# Designing a minibinder for ribosomal protein bS20

The target is small ribosomal subunit protein bS20 from unclassified Candidatus Dependentiae.

Target sequence: MANTKSAKKNIRKSEQRRLVNASRRTAVKTSIKKVNVALEAGATKEVAEQLLRTVSAELGRAKSKGTIHRNAAARRMSRLAKKVAGAYATK

Starting binder: PSLDDMEDLQMDGISDAAQYLRDGMSVEEVVSLLADYLDSIKAKIAELSPEDREEARKFAEDMIQDHPEFQGVVDALFQ

In silico complex, binder last:
């Protein structure tokens, strides 16, 4: 295997990158949790939409850093946006 | 578990798997490194409703879209 030594170097580089990206993943998780907590607490539509914009920004950063594939980010954002819209829909 | 919890877990481990594959690790090496995580996720997938299970599968497939060699592992998670 031509890149056995390269594979070992790549593993160490991957682990360093993983540790740096852990905070990015945490930021995404925290932003999404804030939306869900706000919905459960009966927050106003304006507050929920502001929190949703924060989620969009955090997913954008994670996508740019390679932490999440762009299609996965879009799927997660779309589902959360639908949840927020449903919580405040005129019935 | 909620679908949000499942997607959080997938971001924790499947994104690491994708990074390891991008960096040249074989599928077998990645599965060995992440075995406990993959077992944990499979157990939680079994707890999902059929509708949530299908959505979780689509999310996982999007996460590994650039790494078709990992599809078999995703398939096994959602058996």

All structures and binding outcomes here are computed predictions, not measurements.

## 1. Asp62Glu/Asp66Ser

Would the Asp62Glu/Asp66Ser variant outcompete the starting binder, our first reference? No, it is predicted to lose badly.

Binder Asp62 lies against target Asn71 and Ala72 and forms a salt bridge with Arg75. The longer Glu62 makes only a hydrogen bond to Asn71, while Ser66 gives up a faint contact with target His69. The pose shifts and binder Asp4 loses its hydrogen bond to target Asn36, so the damage may extend beyond the replaced residues.

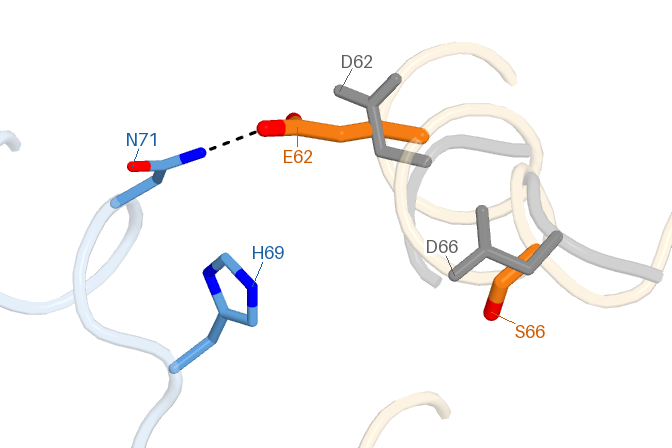
Asp62Glu/Asp66Ser near target His69 and Asn71, with the old binder laid onto the new pose, old side chains gray, new ones orange and target residues blue. Throughout, dashed lines are the polar contacts of just the one model drawn; a bond that most other predictions lack is treated as absent in the text.

## 2. Glu7Ser/Asp66Asn

What does Glu7Ser/Asp66Asn do to target engagement? It probably weakens it greatly, and no reliable pose emerges.

Glu7, in the binder's first helix, forms salt bridges with target Arg76 and Arg79, whereas loop residue Asp66 only grazes the target. Serine lacks glutamate's reach and charge, making it the likelier culprit.

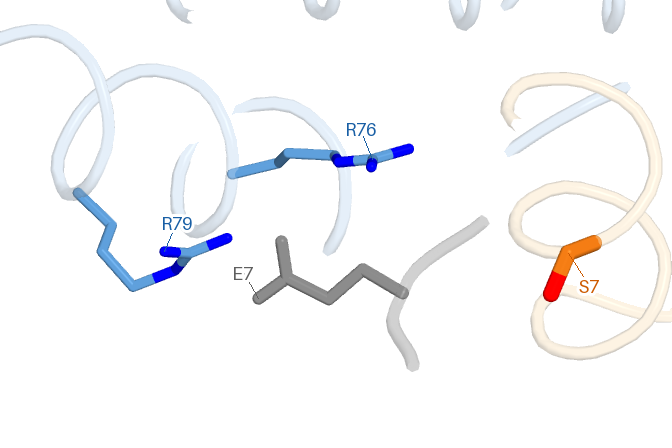
Glu7Ser laid onto the earlier pose, beside target Arg76 and Arg79.

## 3. Asp4Glu/Lys58Arg

Does Asp4Glu/Lys58Arg make a better or a worse binder? Neither; predicted binding stays comparable.

Glu4 keeps the hydrogen bond to target Asn36 but loses aspartate's links to Arg76, Arg79 and Lys83. Arg58, in the third helix, rests on target Arg75 as lysine did. A new salt bridge from binder Glu55 to target Arg79 may compensate. The reference stays.

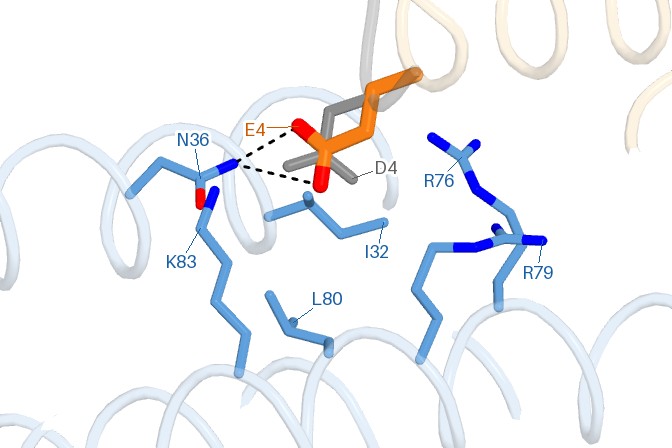
Asp4Glu among target Ile32, Asn36, Arg76, Arg79 and Lys83.

## 4. Asp8Asn/Lys58Arg

Would Asp8Asn/Lys58Arg outcompete the reference? Yes, plausibly it would, and it becomes the new reference.

Asn8 still lies against target Lys29 and trades a salt bridge with Arg76 for a hydrogen bond, so charge seems dispensable here. Arg58 stays on target Arg75. Binder Ser15 and Asp66 gain contacts with target Thr67 and His69, respectively. Design 3 also carried Arg58, which hints that Asn8 matters, but neither is tested alone.

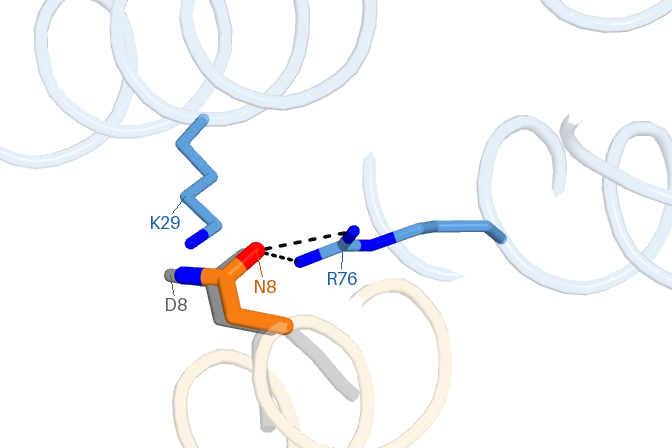
Asp8Asn beside target Lys29 and Arg76.

## 5. Lys44Gln/Met63Gln

How does Lys44Gln/Met63Gln affect engagement? It is probably much weaker.

Binder position 44 makes no lasting target contact either way. Met63 covers target Ile68 and Ala72, but Gln63 reaches only Ala72, and binder Phe59 slips off target Arg75. In this setting, a polar side chain appears to cover the nonpolar patch less well.

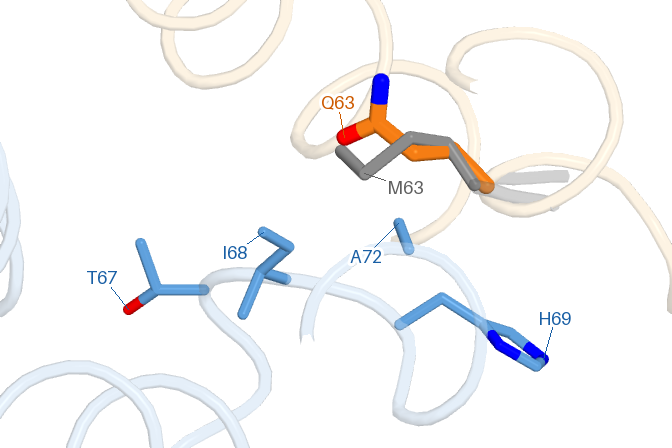
Met63Gln near target Thr67, Ile68, His69 and Ala72.

## 6. Arg22Ala/Leu33Arg

Is the binder better or worse with Arg22Ala/Leu33Arg? Better, by prediction, and both replacements carry forward.

Binder Arg22 only brushes target Gly66, and Ala22 makes no steady contact, nor does either residue at position 33. Elsewhere, binder Asp4 and Met11 gain contacts with target Arg76, while binder Asp16 and Gln19 each lose one. The contacts offer no clear explanation for the gain.

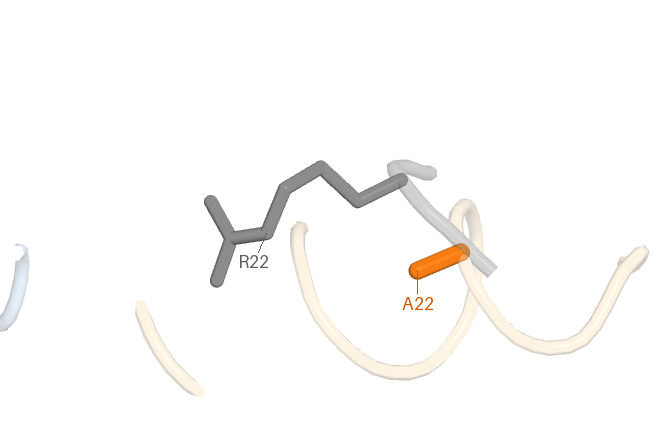
Arg22Ala, with the old binder laid onto the new pose and no target residue near enough to draw.

## 7. Glu7Leu/Asp62Glu

Could Glu7Leu/Asp62Glu beat the reference? No, it is expected to fall far behind.

Leu7 still touches target Arg76 but cannot form the salt bridges to Arg76 and Arg79. Glu62 this time preserves aspartate's contacts, including the bridge to target Arg75. That points toward the lost charge at position 7, although Glu62 also featured in the unfavorable design 1.

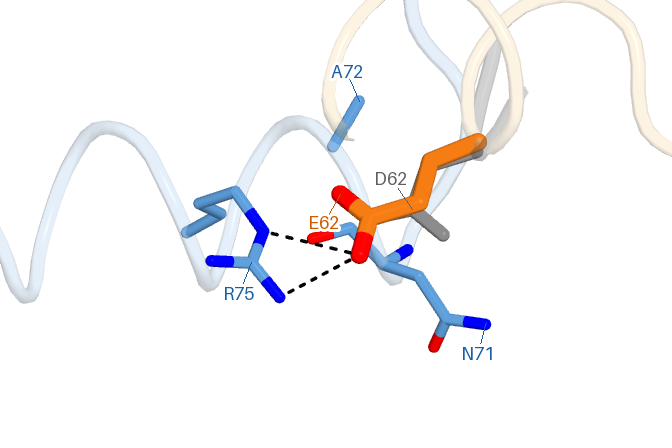
Asp62Glu beside target Asn71, Ala72 and Arg75.

## 8. Gln19Trp/Arg58Asp

What follows from Gln19Trp/Arg58Asp? Probably weaker engagement.

Binder Gln19 hydrogen-bonds to target Ser14 and rests on Arg18; the bulky Trp19 lies on Arg17 and Asn21 instead. Asp58 turns a like-charge encounter with target Arg75 into a salt bridge. That looks attractive, yet the pair loses, perhaps because glutamine's polar fit matters more.

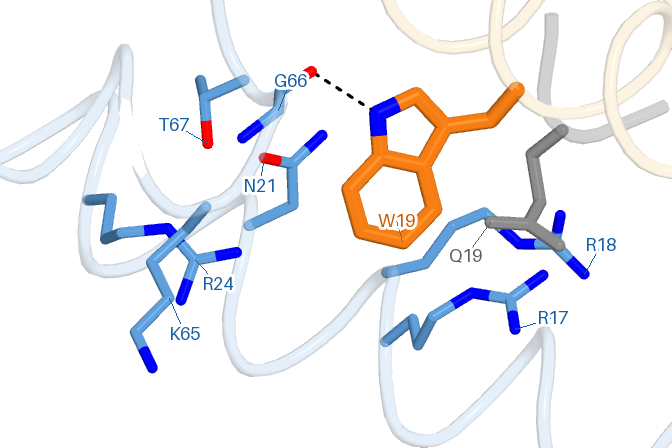
Gln19Trp near target Arg17, Arg18 and Asn21.

## 9. Asp4Ala/Asp23Tyr

Does Asp4Ala/Asp23Tyr improve or worsen the binder? It is predicted to be far worse, with no dependable pose.

Binder Asp4 touches target Ile32, hydrogen-bonds to Asn36 and bridges Arg76 and Arg79. Alanine cannot supply those polar side-chain links. At the helix's other end, tyrosine may disrupt Asp23's hydrogen bond to target Ser14. Either loss could be responsible.

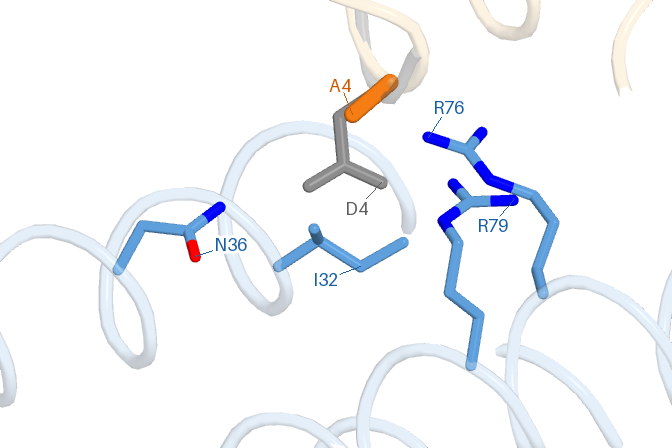
Asp4Ala laid onto the earlier pose, near target Ile32, Asn36, Arg76 and Arg79.

## 10. Met11Gln/Gln19Ile

Would Met11Gln/Gln19Ile outcompete the reference? No, it would plausibly lose by a wide margin, and its placement is uncertain.

Binder Met11 nestles among target Val28, Ile68, Arg25 and Arg76, a largely nonpolar site that likely suits glutamine poorly. Ile19, conversely, has no polar group to take over the hydrogen bond to target Ser14.

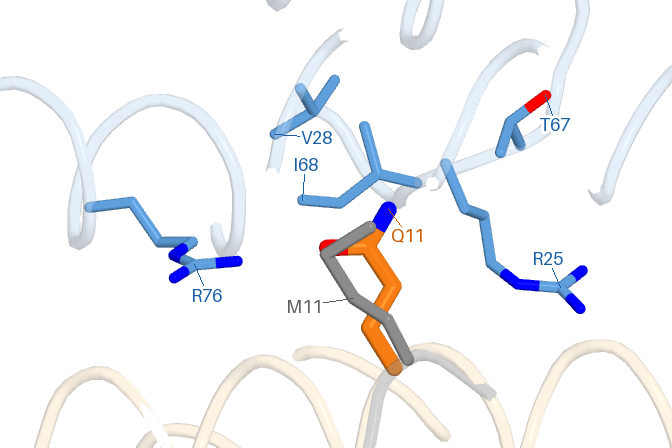
Met11Gln laid onto the earlier pose, among target Arg25, Val28, Thr67, Ile68 and Arg76.

## 11. Met11Trp/Val73Ala

What is the consequence of Met11Trp/Val73Ala? Probably stronger engagement, so this design becomes the reference.

Trp11 keeps methionine's contacts with target Arg25, Val28 and Ile68, leaves Arg76, and reaches Ala62 and Thr67. It also hydrogen-bonds to the Thr67 backbone. A broad ring with one hydrogen-bond donor seems well suited to this site. Binder position 73 has no steady target contact, though an indirect contribution remains possible.

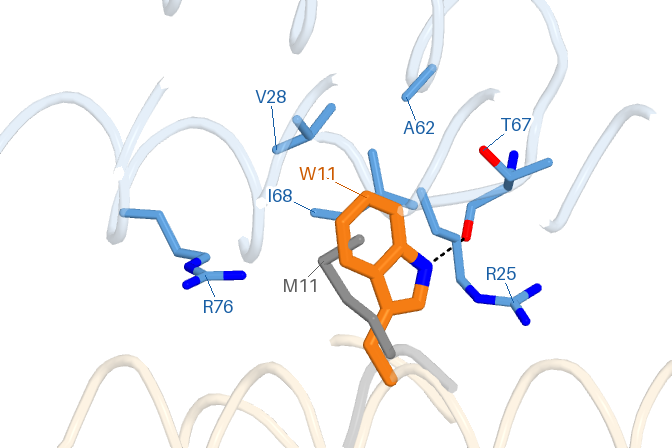
Met11Trp among target Arg25, Val28, Ala62, Thr67, Ile68 and Arg76.

## 12. Asp4Glu/Gln10Met

Is Asp4Glu/Gln10Met a change for better or worse? Neither; the prediction is about level, and the reference stays.

Glu4 loses the hydrogen bonds to target Asn36 and Arg76 but touches Ile32 and retains salt bridges with Arg76 and Arg79. Keeping the charge may be enough. Binder position 10 does not engage the target with either side chain.

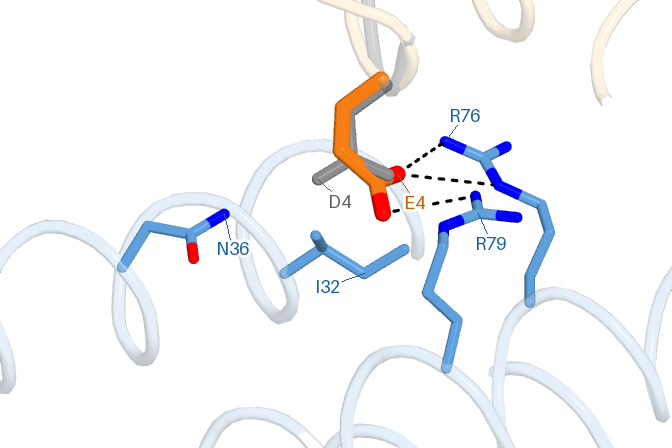
Asp4Glu beside target Ile32, Asn36, Arg76 and Arg79.

## 13. Gln19Arg/Ala22Val

Can Gln19Arg/Ala22Val outdo the reference? No, it is predicted to bind far more weakly.

The binder adopts a different pose. Arg19 leaves glutamine's partners, target Ser14 and Arg18, and sits against the like-charged Arg53. Val22 meets target Lys45, Glu49, Val84 and Ala85. Adding positive charge beside Arg18 may disfavor the original arrangement.

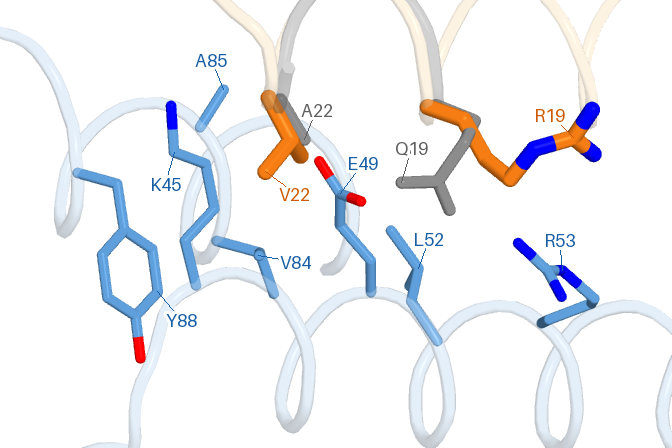
Gln19Arg/Ala22Val near target Lys45, Glu49, Arg53, Val84 and Ala85, with the old binder laid onto the new pose.

## 14. Asp4Glu/Trp11Met

How does engagement respond to Asp4Glu/Trp11Met? It probably drops sharply.

Met11 retains target Arg25, Val28 and Ile68 but loses tryptophan's contacts with Ala62 and Thr67, including the backbone hydrogen bond. Glu4 holds only target Arg76. Since this reference tolerates Glu4 in design 12, losing the ring is the likelier cause.

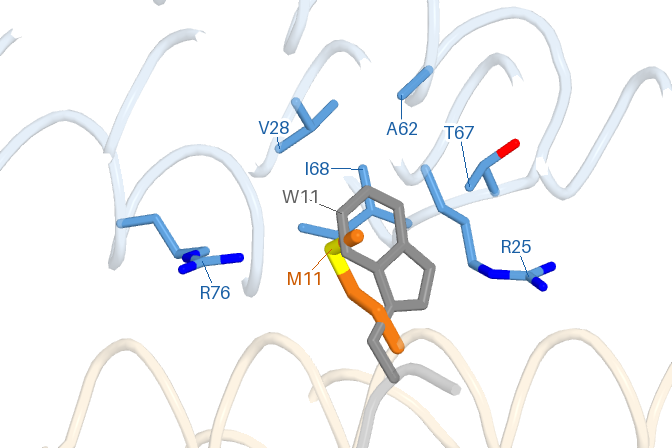
Trp11Met among target Arg25, Val28, Ala62, Thr67, Ile68 and Arg76.

## 15. Glu7Gln/Asp12Glu

Does Glu7Gln/Asp12Glu yield a better or a worse binder? A far worse one, as modeled.

Gln7 resembles glutamate in size but is neutral, and it hardly reaches target Arg76 and Arg79. Glu12 keeps the salt bridge with target Lys29 but loses the one with Arg25. Binder Trp11 also loses its hydrogen bond. The result again suggests that position 7 needs its charge.

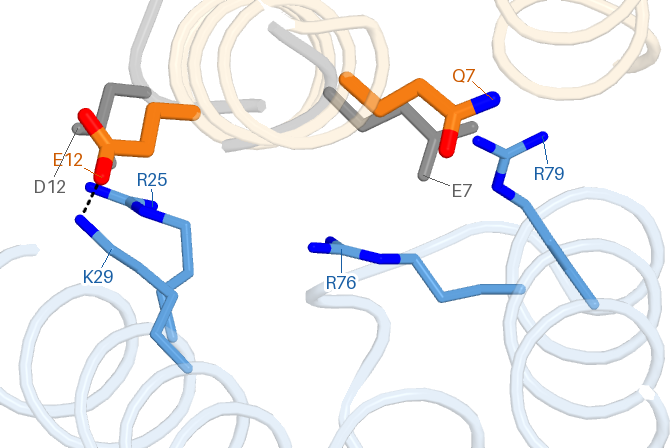
Glu7Gln/Asp12Glu facing target Arg25, Lys29, Arg76 and Arg79.

## 16. Asp4Asn/Asp12Thr

Would Asp4Asn/Asp12Thr outcompete the reference? No, a heavy loss is predicted, with no trustworthy pose.

Both replacements remove an acid: binder Asp4 pairs with target Arg76 and Arg79, and Asp12 with Arg25 and Lys29. Neutral side chains cannot preserve these salt bridges, though the share of blame is unknown.

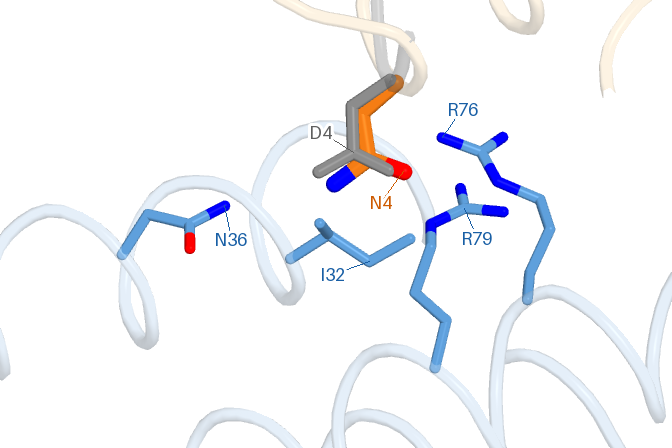
Asp4Asn laid onto the earlier pose, near target Ile32, Asn36, Arg76 and Arg79.

## 17. Lys44Gln/Met63Gln

What does Lys44Gln/Met63Gln do to engagement in the current reference? Probably nothing appreciable, so the reference stays.

Position 44 again lies off the interface. Unlike in design 5, binder Gln63 keeps both target Ile68 and Ala72 and adds backbone hydrogen bonds to Thr67 and His69. These may offset its polarity. The same replacements can thus fare differently once the rest of the binder changes.

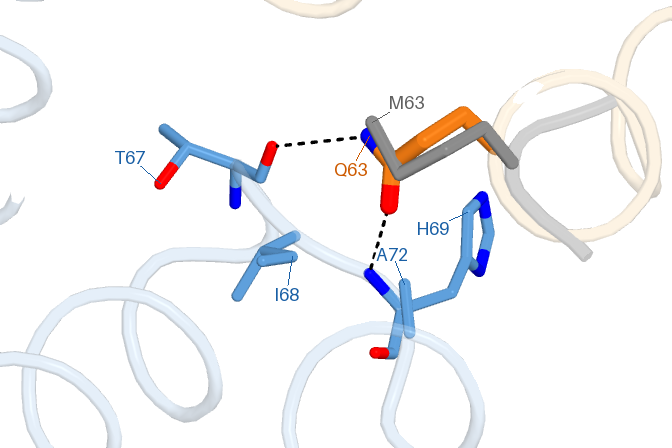
Met63Gln beside target Thr67, Ile68, His69 and Ala72.

## What does this target want from a binder?

The best design is number 11, predicted to bind far better than the start. It carries Asp8Asn/Met11Trp/Arg22Ala/Leu33Arg/Lys58Arg/Val73Ala.

Final binder: PSLDDMENLQWDGISDAAQYLADGMSVEEVVSRLADYLDSIKAKIAELSPEDREEARRFAEDMIQDHPEFQGAVDALFQ

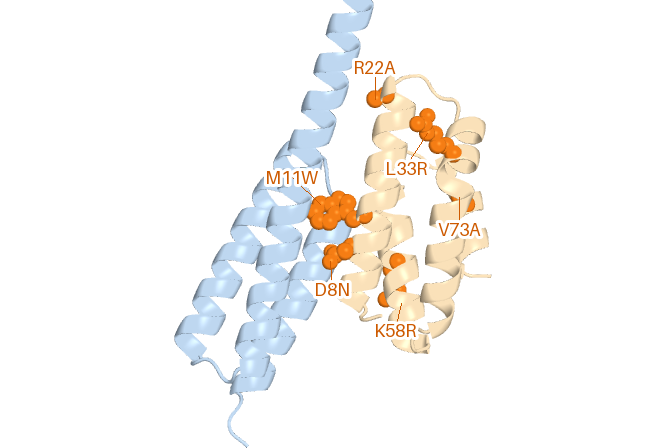
The final complex, with the target pale blue, the binder pale orange and side chains that differ from the start as orange spheres.

The predictions favor a first helix that meets this basic surface with well-placed acids: Asp or Glu at binder position 4 and Glu7 for target Arg76 and Arg79, and Asp12 for Arg25 and Lys29. Between them, they favor neutral Asn8 and a tryptophan at 11 that covers target Val28 and Ile68 and bonds to the Thr67 backbone. Polar Gln19 and Asp23 hold target Ser14.

On the third helix, the favored design sets Phe59 and Met63 against the target patch around Ala72, with Glu55 and Asp62 pairing with Arg75. Glutamine at 63 is tolerated where it keeps the packing and adds hydrogen bonds.

The predictions argue against neutralizing position 4, 7 or 12, lengthening Asp12 or Asp62, shrinking Trp11, or giving position 19 a hydrophobic or positive side chain. Because every replacement comes paired with another, these individual preferences remain inferences.